Mutating a minibinder against a DUF7124 domain-containing protein

The target was a DUF7124 domain-containing protein from unclassified Halobacteriales.

Target sequence: MSVVHDSETGEMALAFSLTAVKRLANPAAAFEDARTWSRHVGIVGDDVAAIEAFVDRHGLQQDFEQGDRDRWLALAELAEASSAPRKVHVGAGPERRPFAEQAGWEYLIVDDAAAKAGWELTPPDEPADSRDRRDTGMPADEEGPLERLRRLFGG

Starting binder sequence: SNPILDEIRAEAERFFAEHLTPENADEAVEEMLRRVRAQLGPEIPPEMDDSYLREFLKFVAGLQLRKLQ

All structures and binding outcomes here were predicted by computation, and none was measured.

1. The first variant put alanine in place of Leu63, a residue in the binder's third helix that rested against the target's Leu73. It ranked far worse than the starting design, which remained the reference, meaning the best design so far. The mutant could not be placed reliably on the target, so it offered no contacts to inspect. Alanine was probably too short to preserve the hydrophobic contact between the leucines.

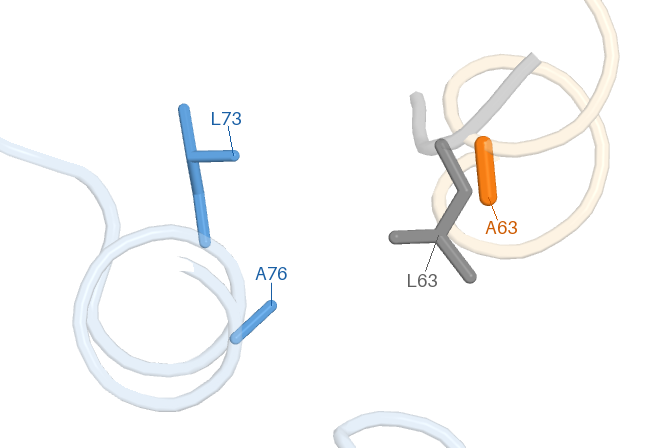
Alanine in place of binder Leu63 near target Leu73 and Ala76, with the old side chain in gray, the new one in orange and target residues in blue. Throughout, dashed lines are the polar contacts of just the one model drawn; a bond that most other predictions lack is treated as absent in the text.

2. Next came arginine in place of His19, in the binder's first helix, where histidine had no consistent contact with the target. The predicted effect was positive, and this became the reference. Arg19 only grazed target Phe153. Elsewhere, binder Arg35 and Gln39 settled against target Gln102, and binder Phe56 reached target Pro98, while the losses included the salt bridge from binder Glu7 to target Arg150. The benefit may have come from this rearrangement, since the arginine's own contact explained little.

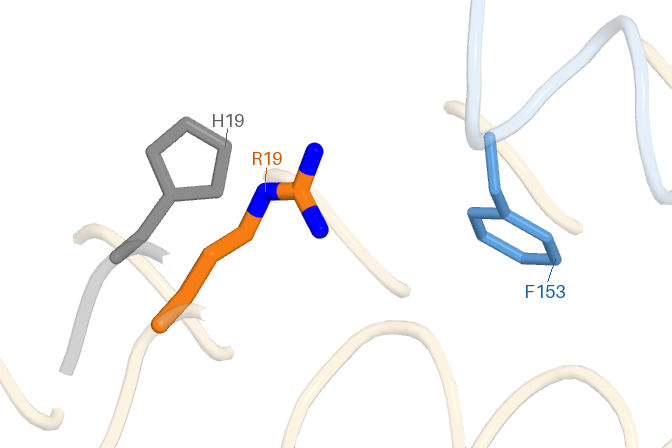
Arginine in place of binder His19, shown with target Phe153.

3. Methionine was tried in place of Phe59, whose ring extended from the binder's third helix to target Trp72, Leu73, Phe99, Gln102 and Ala103. The ranking was essentially unchanged, and the reference kept phenylalanine. Met59 still touched target Trp72, Phe99 and Gln102, and binder Leu63 picked up a contact with that glutamine. A long, flexible hydrophobic side chain could apparently do much of the ring's work.

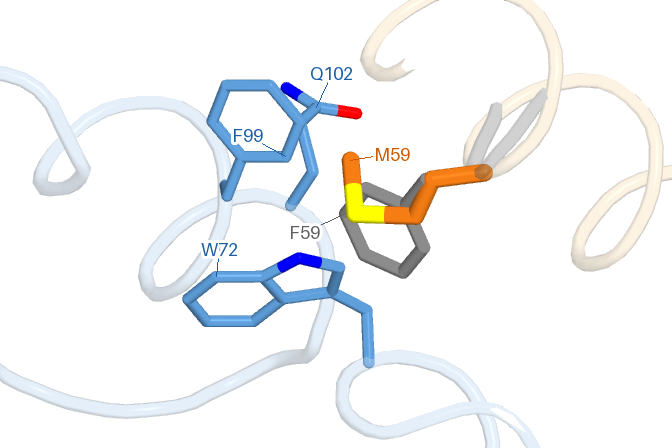
Methionine in place of binder Phe59 among target Trp72, Phe99 and Gln102, with the old binder overlaid on the new pose.

4. This variant carried valine in place of Ile4, a first-helix binder residue that only brushed target Leu146. It ranked about level with the reference and was not kept. Val4 lay against target Pro145, and target Leu149 exchanged a contact with binder Glu11 for one with binder Ile8. Trimming a branched hydrophobic residue seems to have traded contacts of similar value.

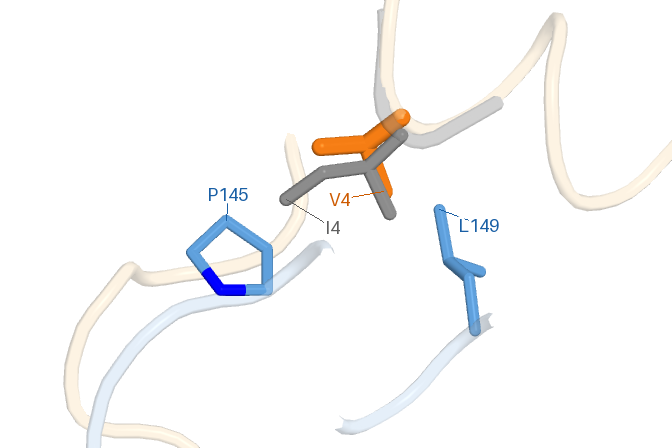
Valine in place of binder Ile4 near target Pro145 and Leu149, with the old binder overlaid on the new pose.

5. In the binder's third helix, isoleucine went in place of Phe56, which touched target Pro98, Phe99 and Gln102. The result was a poorer predicted binder, so phenylalanine stayed. Of those partners, Ile56 kept only Phe99, and binder Phe59 lost its own contact with that target ring. Hydrophobicity alone was apparently insufficient here, perhaps because a compact, branched side chain could not cover the same surface as a flat ring.

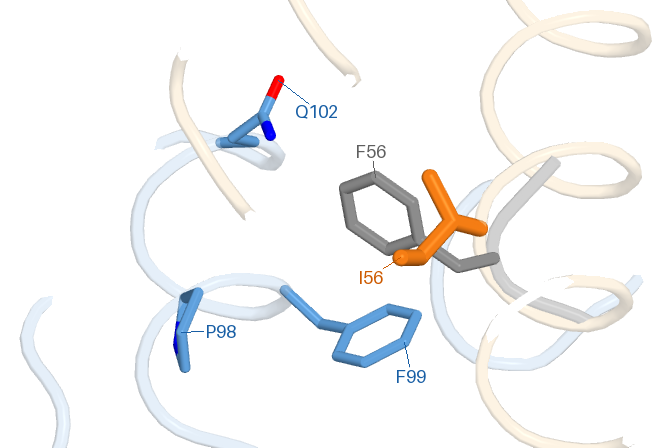
Isoleucine in place of binder Phe56, shown with target Pro98, Phe99 and Gln102.

6. Serine was introduced in place of Asp50, a third-helix binder residue that touched target Pro145 and formed a salt bridge with target Arg148. The predicted effect was neutral, leaving the reference as it was. Ser50 still lay against that arginine and formed a hydrogen bond with it. Either the hydroxyl was an adequate substitute for the charge, or this contact contributed little to begin with.

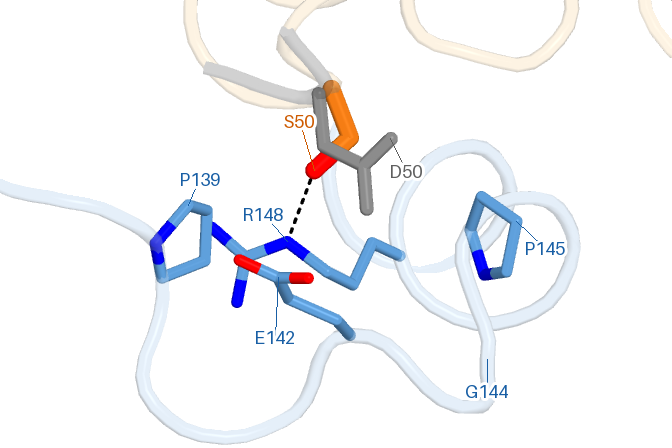
Serine in place of binder Asp50, shown with target Pro139, Glu142, Gly144, Pro145 and Arg148.

7. Arginine in place of Lys58 changed a third-helix binder residue that leaned on target Leu152. This variant ranked better and became the reference, carrying Arg19 with it. Arg58 touched the same leucine. Binder Arg14 no longer sat close to target Arg150, which might have eased repulsion, and binder Glu11 lost contact with target Leu149. However, both changes had also appeared in variants 3 and 4 without benefit, so the contacts did not explain the gain.

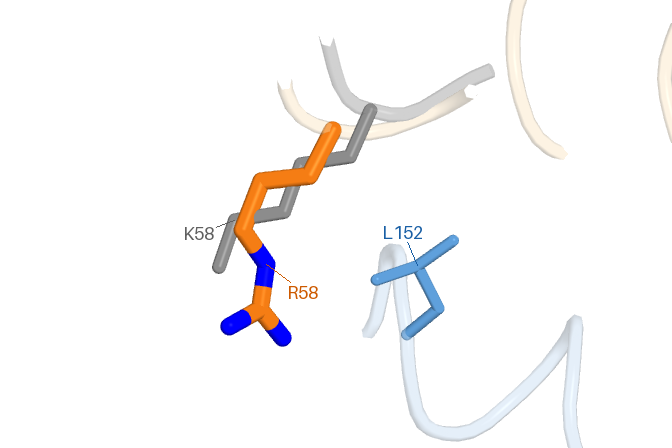
Arginine in place of binder Lys58, beside target Leu152.

8. Glutamine was tried in place of Phe15, in the binder's first helix, where the ring met target Phe153. The variant was a better predicted binder and took over as the reference. Gln15 had no persistent target contact, and the binder shifted. Its Glu11 and Met32 also left target Phe153, and its Arg35 lost a hydrogen bond to target Gln102. In exchange, binder Asn2 reached target Pro98, and binder Leu5 reached target Pro98 and Phe99. Removing an aromatic contact with the target's C-terminal stretch may have favored a better fit on this other patch.

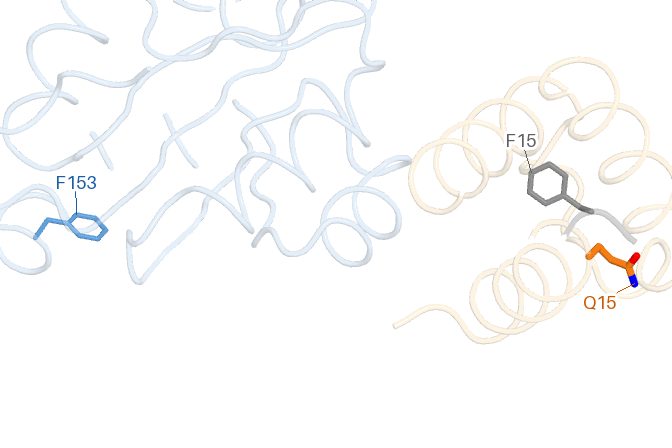
Glutamine in place of binder Phe15, shown with target Phe153.

9. The next mutation was aspartate in place of Asn2, which sat in the binder's N-terminal loop against target Pro98. The ranking hardly moved, and the reference retained asparagine. Asp2 made only glancing contact with the proline. Since loosening this contact and adding a negative charge had no clear cost, the position probably contributed little.

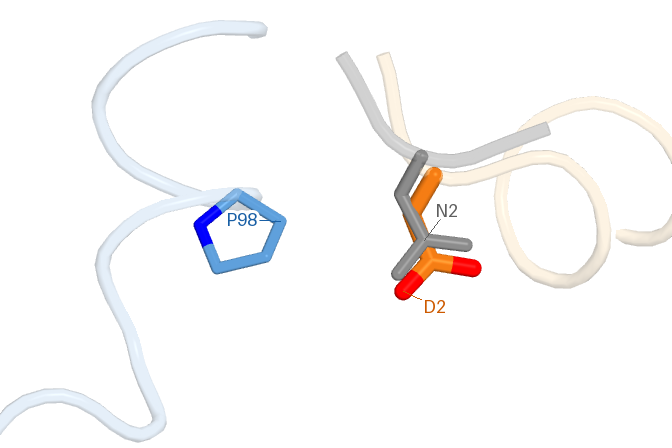
Aspartate in place of binder Asn2, near target Pro98.

10. Valine went in place of Leu20, a binder loop residue with no lasting target contact. This was neither a better nor a poorer predicted binder, and it was not carried forward. Val20 also stayed clear of the target. A modest change between hydrophobic side chains outside the interface presumably left the binding surface intact.

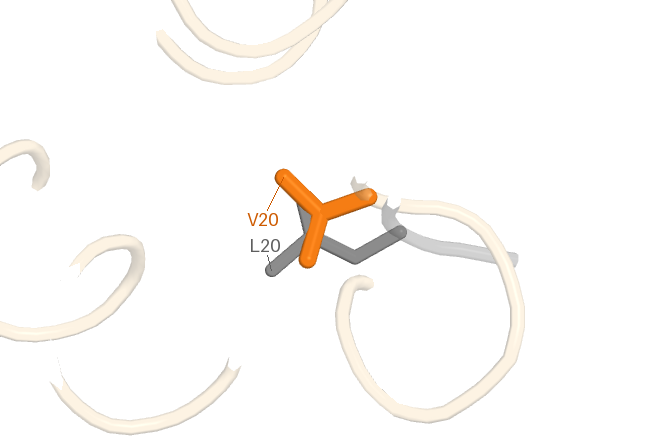
Valine in place of binder Leu20, with no target residue near enough to draw.

11. Lysine was introduced in place of Leu5, the first-helix binder residue lying across target Pro98 and Phe99. The predicted effect was strongly negative, and the reference kept leucine. No dependable binding arrangement emerged for the mutant. The likely problem was the charge: proline and phenylalanine offer a nonpolar surface that suits leucine but gives an ammonium group little compensation for leaving water.

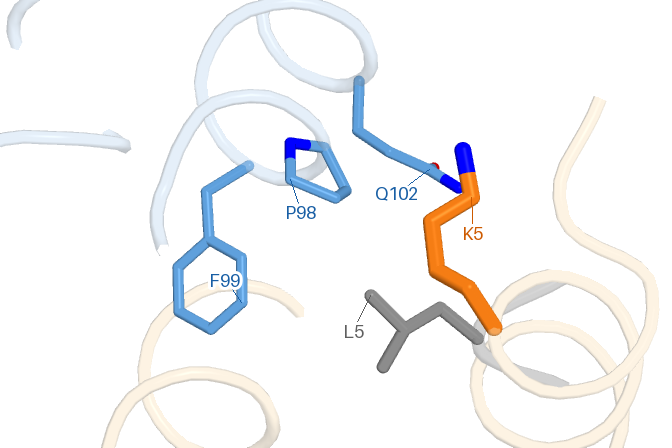
Lysine in place of binder Leu5 near target Pro98, Phe99 and Gln102, with the variant overlaid on the earlier design's pose.

12. This variant had glutamine in place of Tyr52. From the binder's third helix, the tyrosine lay against target Glu95, Arg96 and Phe99 and hydrogen-bonded to the backbone of that glutamate. The variant was a far poorer predicted binder and was dropped. It adopted a different pose, in which Gln52 touched only target Glu95. Tyrosine probably anchored this edge of the site through both its ring and its hydroxyl, although this mutation could not separate their contributions.

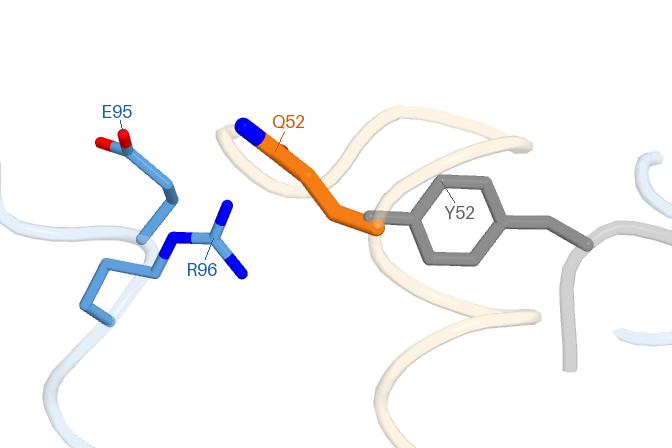
Glutamine in place of binder Tyr52 near target Glu95 and Arg96, with the old binder overlaid on the new pose.

13. Arginine in place of Glu11 reversed a charge in the binder's first helix, at a position that no longer made regular contact with the target. The variant ranked about the same, so the reference stood. Arg11 found no stable partner either. Although Glu11 had formed a salt bridge with target Arg150 in the starting design, its charge seemed unimportant in the shifted pose.

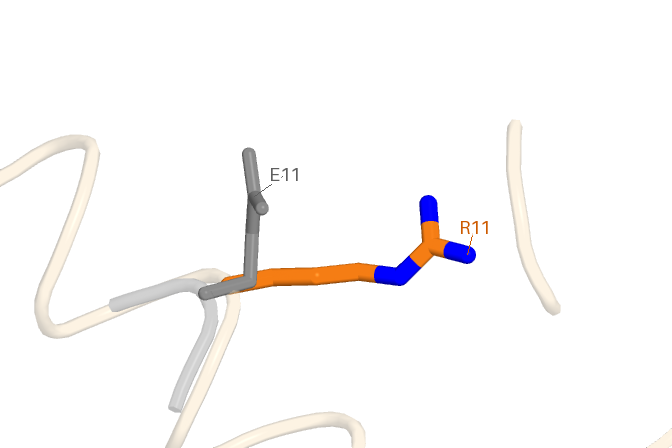
Arginine in place of binder Glu11, with no target residue within drawing range.

14. Asparagine was tried in place of Asp6, a first-helix binder residue that hydrogen-bonded to target Gln102. The predicted effect was negligible, and aspartate stayed. Asn6 made a hydrogen bond to the same glutamine. The two side chains are similar in size and both offer an acceptor oxygen, which suggested that a negative charge was unnecessary opposite this neutral amide.

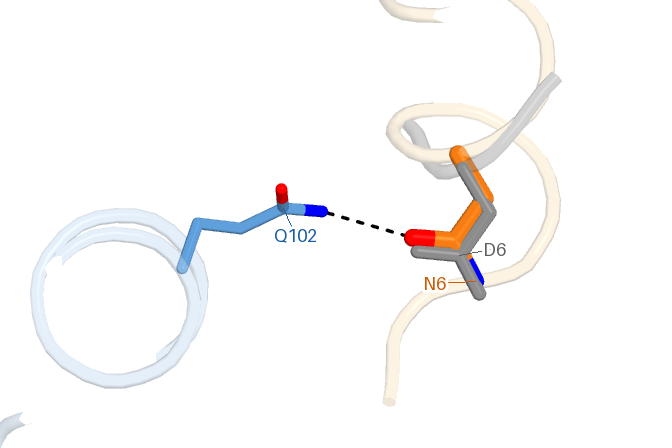
Asparagine in place of binder Asp6, beside target Gln102.

15. Asparagine went in place of Phe56, whose ring in the binder's third helix now contacted target Phe99 and Gln102. This variant ranked far worse than the reference and was set aside. Asn56 still touched target Phe99 and gained a hydrogen bond to target Gln102, but binder Asp6 and Arg9 both lost theirs to that glutamine. The small amide probably failed to replace the ring's nonpolar surface, and it may also have disrupted the existing polar network.

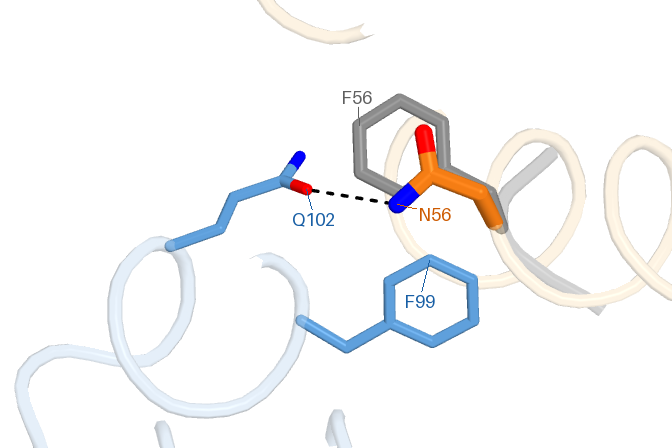
Asparagine in place of binder Phe56, shown with target Phe99 and Gln102.

16. Tyrosine was introduced in place of Arg9, which reached from the binder's first helix to hydrogen-bond with target Gln102. The predicted effect was negative, so the reference kept arginine. Tyr9 rested against the glutamine without that bond. Binder Asp6 also lost its hydrogen bond there, binder Phe56 lost contact with the same residue, and binder Leu5 came away from target Phe99. A rigid ring may have unsettled neighbors that the flexible arginine accommodated.

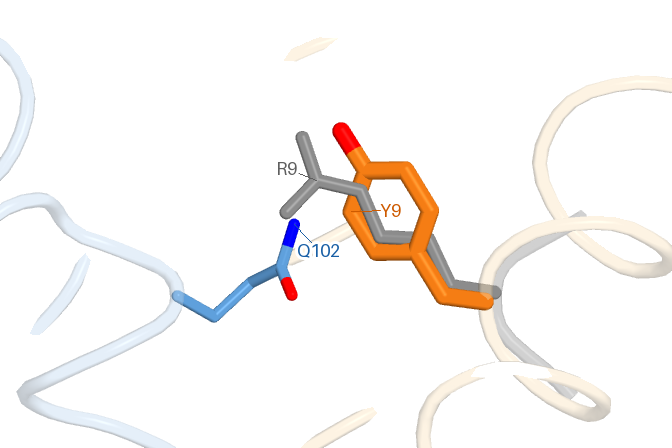
Tyrosine in place of binder Arg9, beside target Gln102.

17. Glutamine in place of Phe56 again changed the third-helix binder residue that met target Phe99 and Gln102. It gave a poorer predicted binder and was not adopted. Gln56 touched target Phe99 and hydrogen-bonded to target Gln102, while binder Asp6 lost its bond to that residue and binder Asn2 left target Pro98. Binder Arg9 kept its hydrogen bond, possibly explaining why the penalty was smaller than with asparagine. Taken with isoleucine, these replacements suggested that the position depended on a broad aromatic surface.

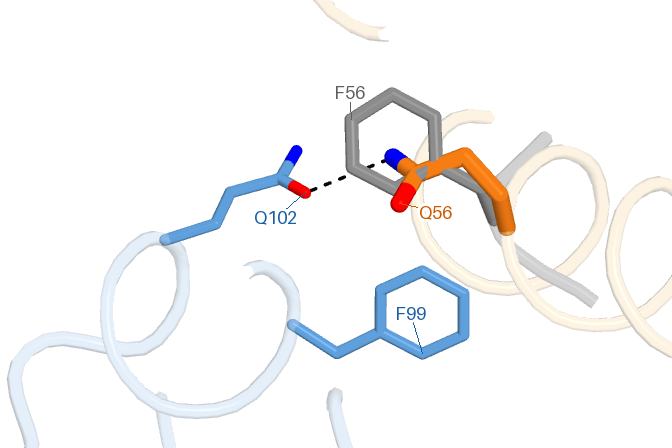
Glutamine in place of binder Phe56, shown with target Phe99 and Gln102.

The best design overall was variant 8, with glutamine in place of Phe15, arginine in place of His19 and arginine in place of Lys58. It ranked far better than the starting design, and its interface was predicted with confidence.

Final binder sequence: SNPILDEIRAEAERQFAERLTPENADEAVEEMLRRVRAQLGPEIPPEMDDSYLREFLRFVAGLQLRKLQ

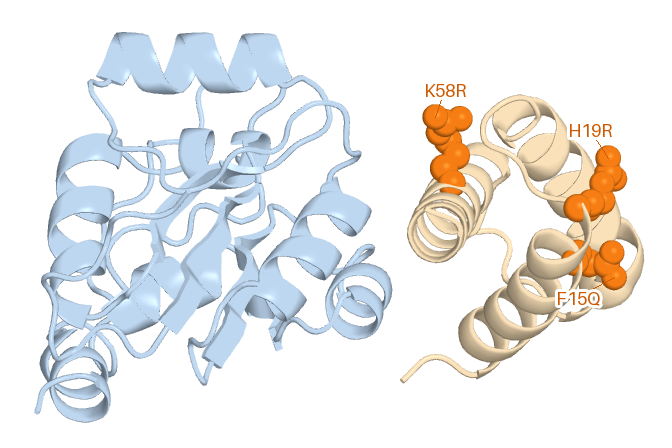
The whole final complex, with the target in pale blue, the binder in pale orange and side chains that differ from the start as orange spheres.

The predictions favored a binder that covered target Trp72, Leu73 and the stretch from Glu95 to Ala103, with no need for lasting contacts around target Phe153. On the binder's third helix, they favored tyrosine at 52, an aromatic ring at 56, a large hydrophobic residue at 59 (phenylalanine or methionine) and leucine at 63. Binder Glu55 formed a salt bridge with target Arg96, as did binder Arg66 with target Glu77 and Glu80, although neither binder position was tested.

On the binder's first helix, the preferred side chains were leucine at 5, against target Pro98 and Phe99, and hydrogen-bonding partners for target Gln102: aspartate or asparagine at 6 and arginine at 9. None of the retained mutations made consistent target contact in the final model, so their predicted benefit was probably indirect.

The binder changes to avoid, by these predictions, were lysine at 5, a bulky ring at 9, a return to phenylalanine at 15, loss of the ring at 52 or 56, and a very short side chain at 63. At position 56 in particular, a new hydrogen bond did not make up for the missing ring.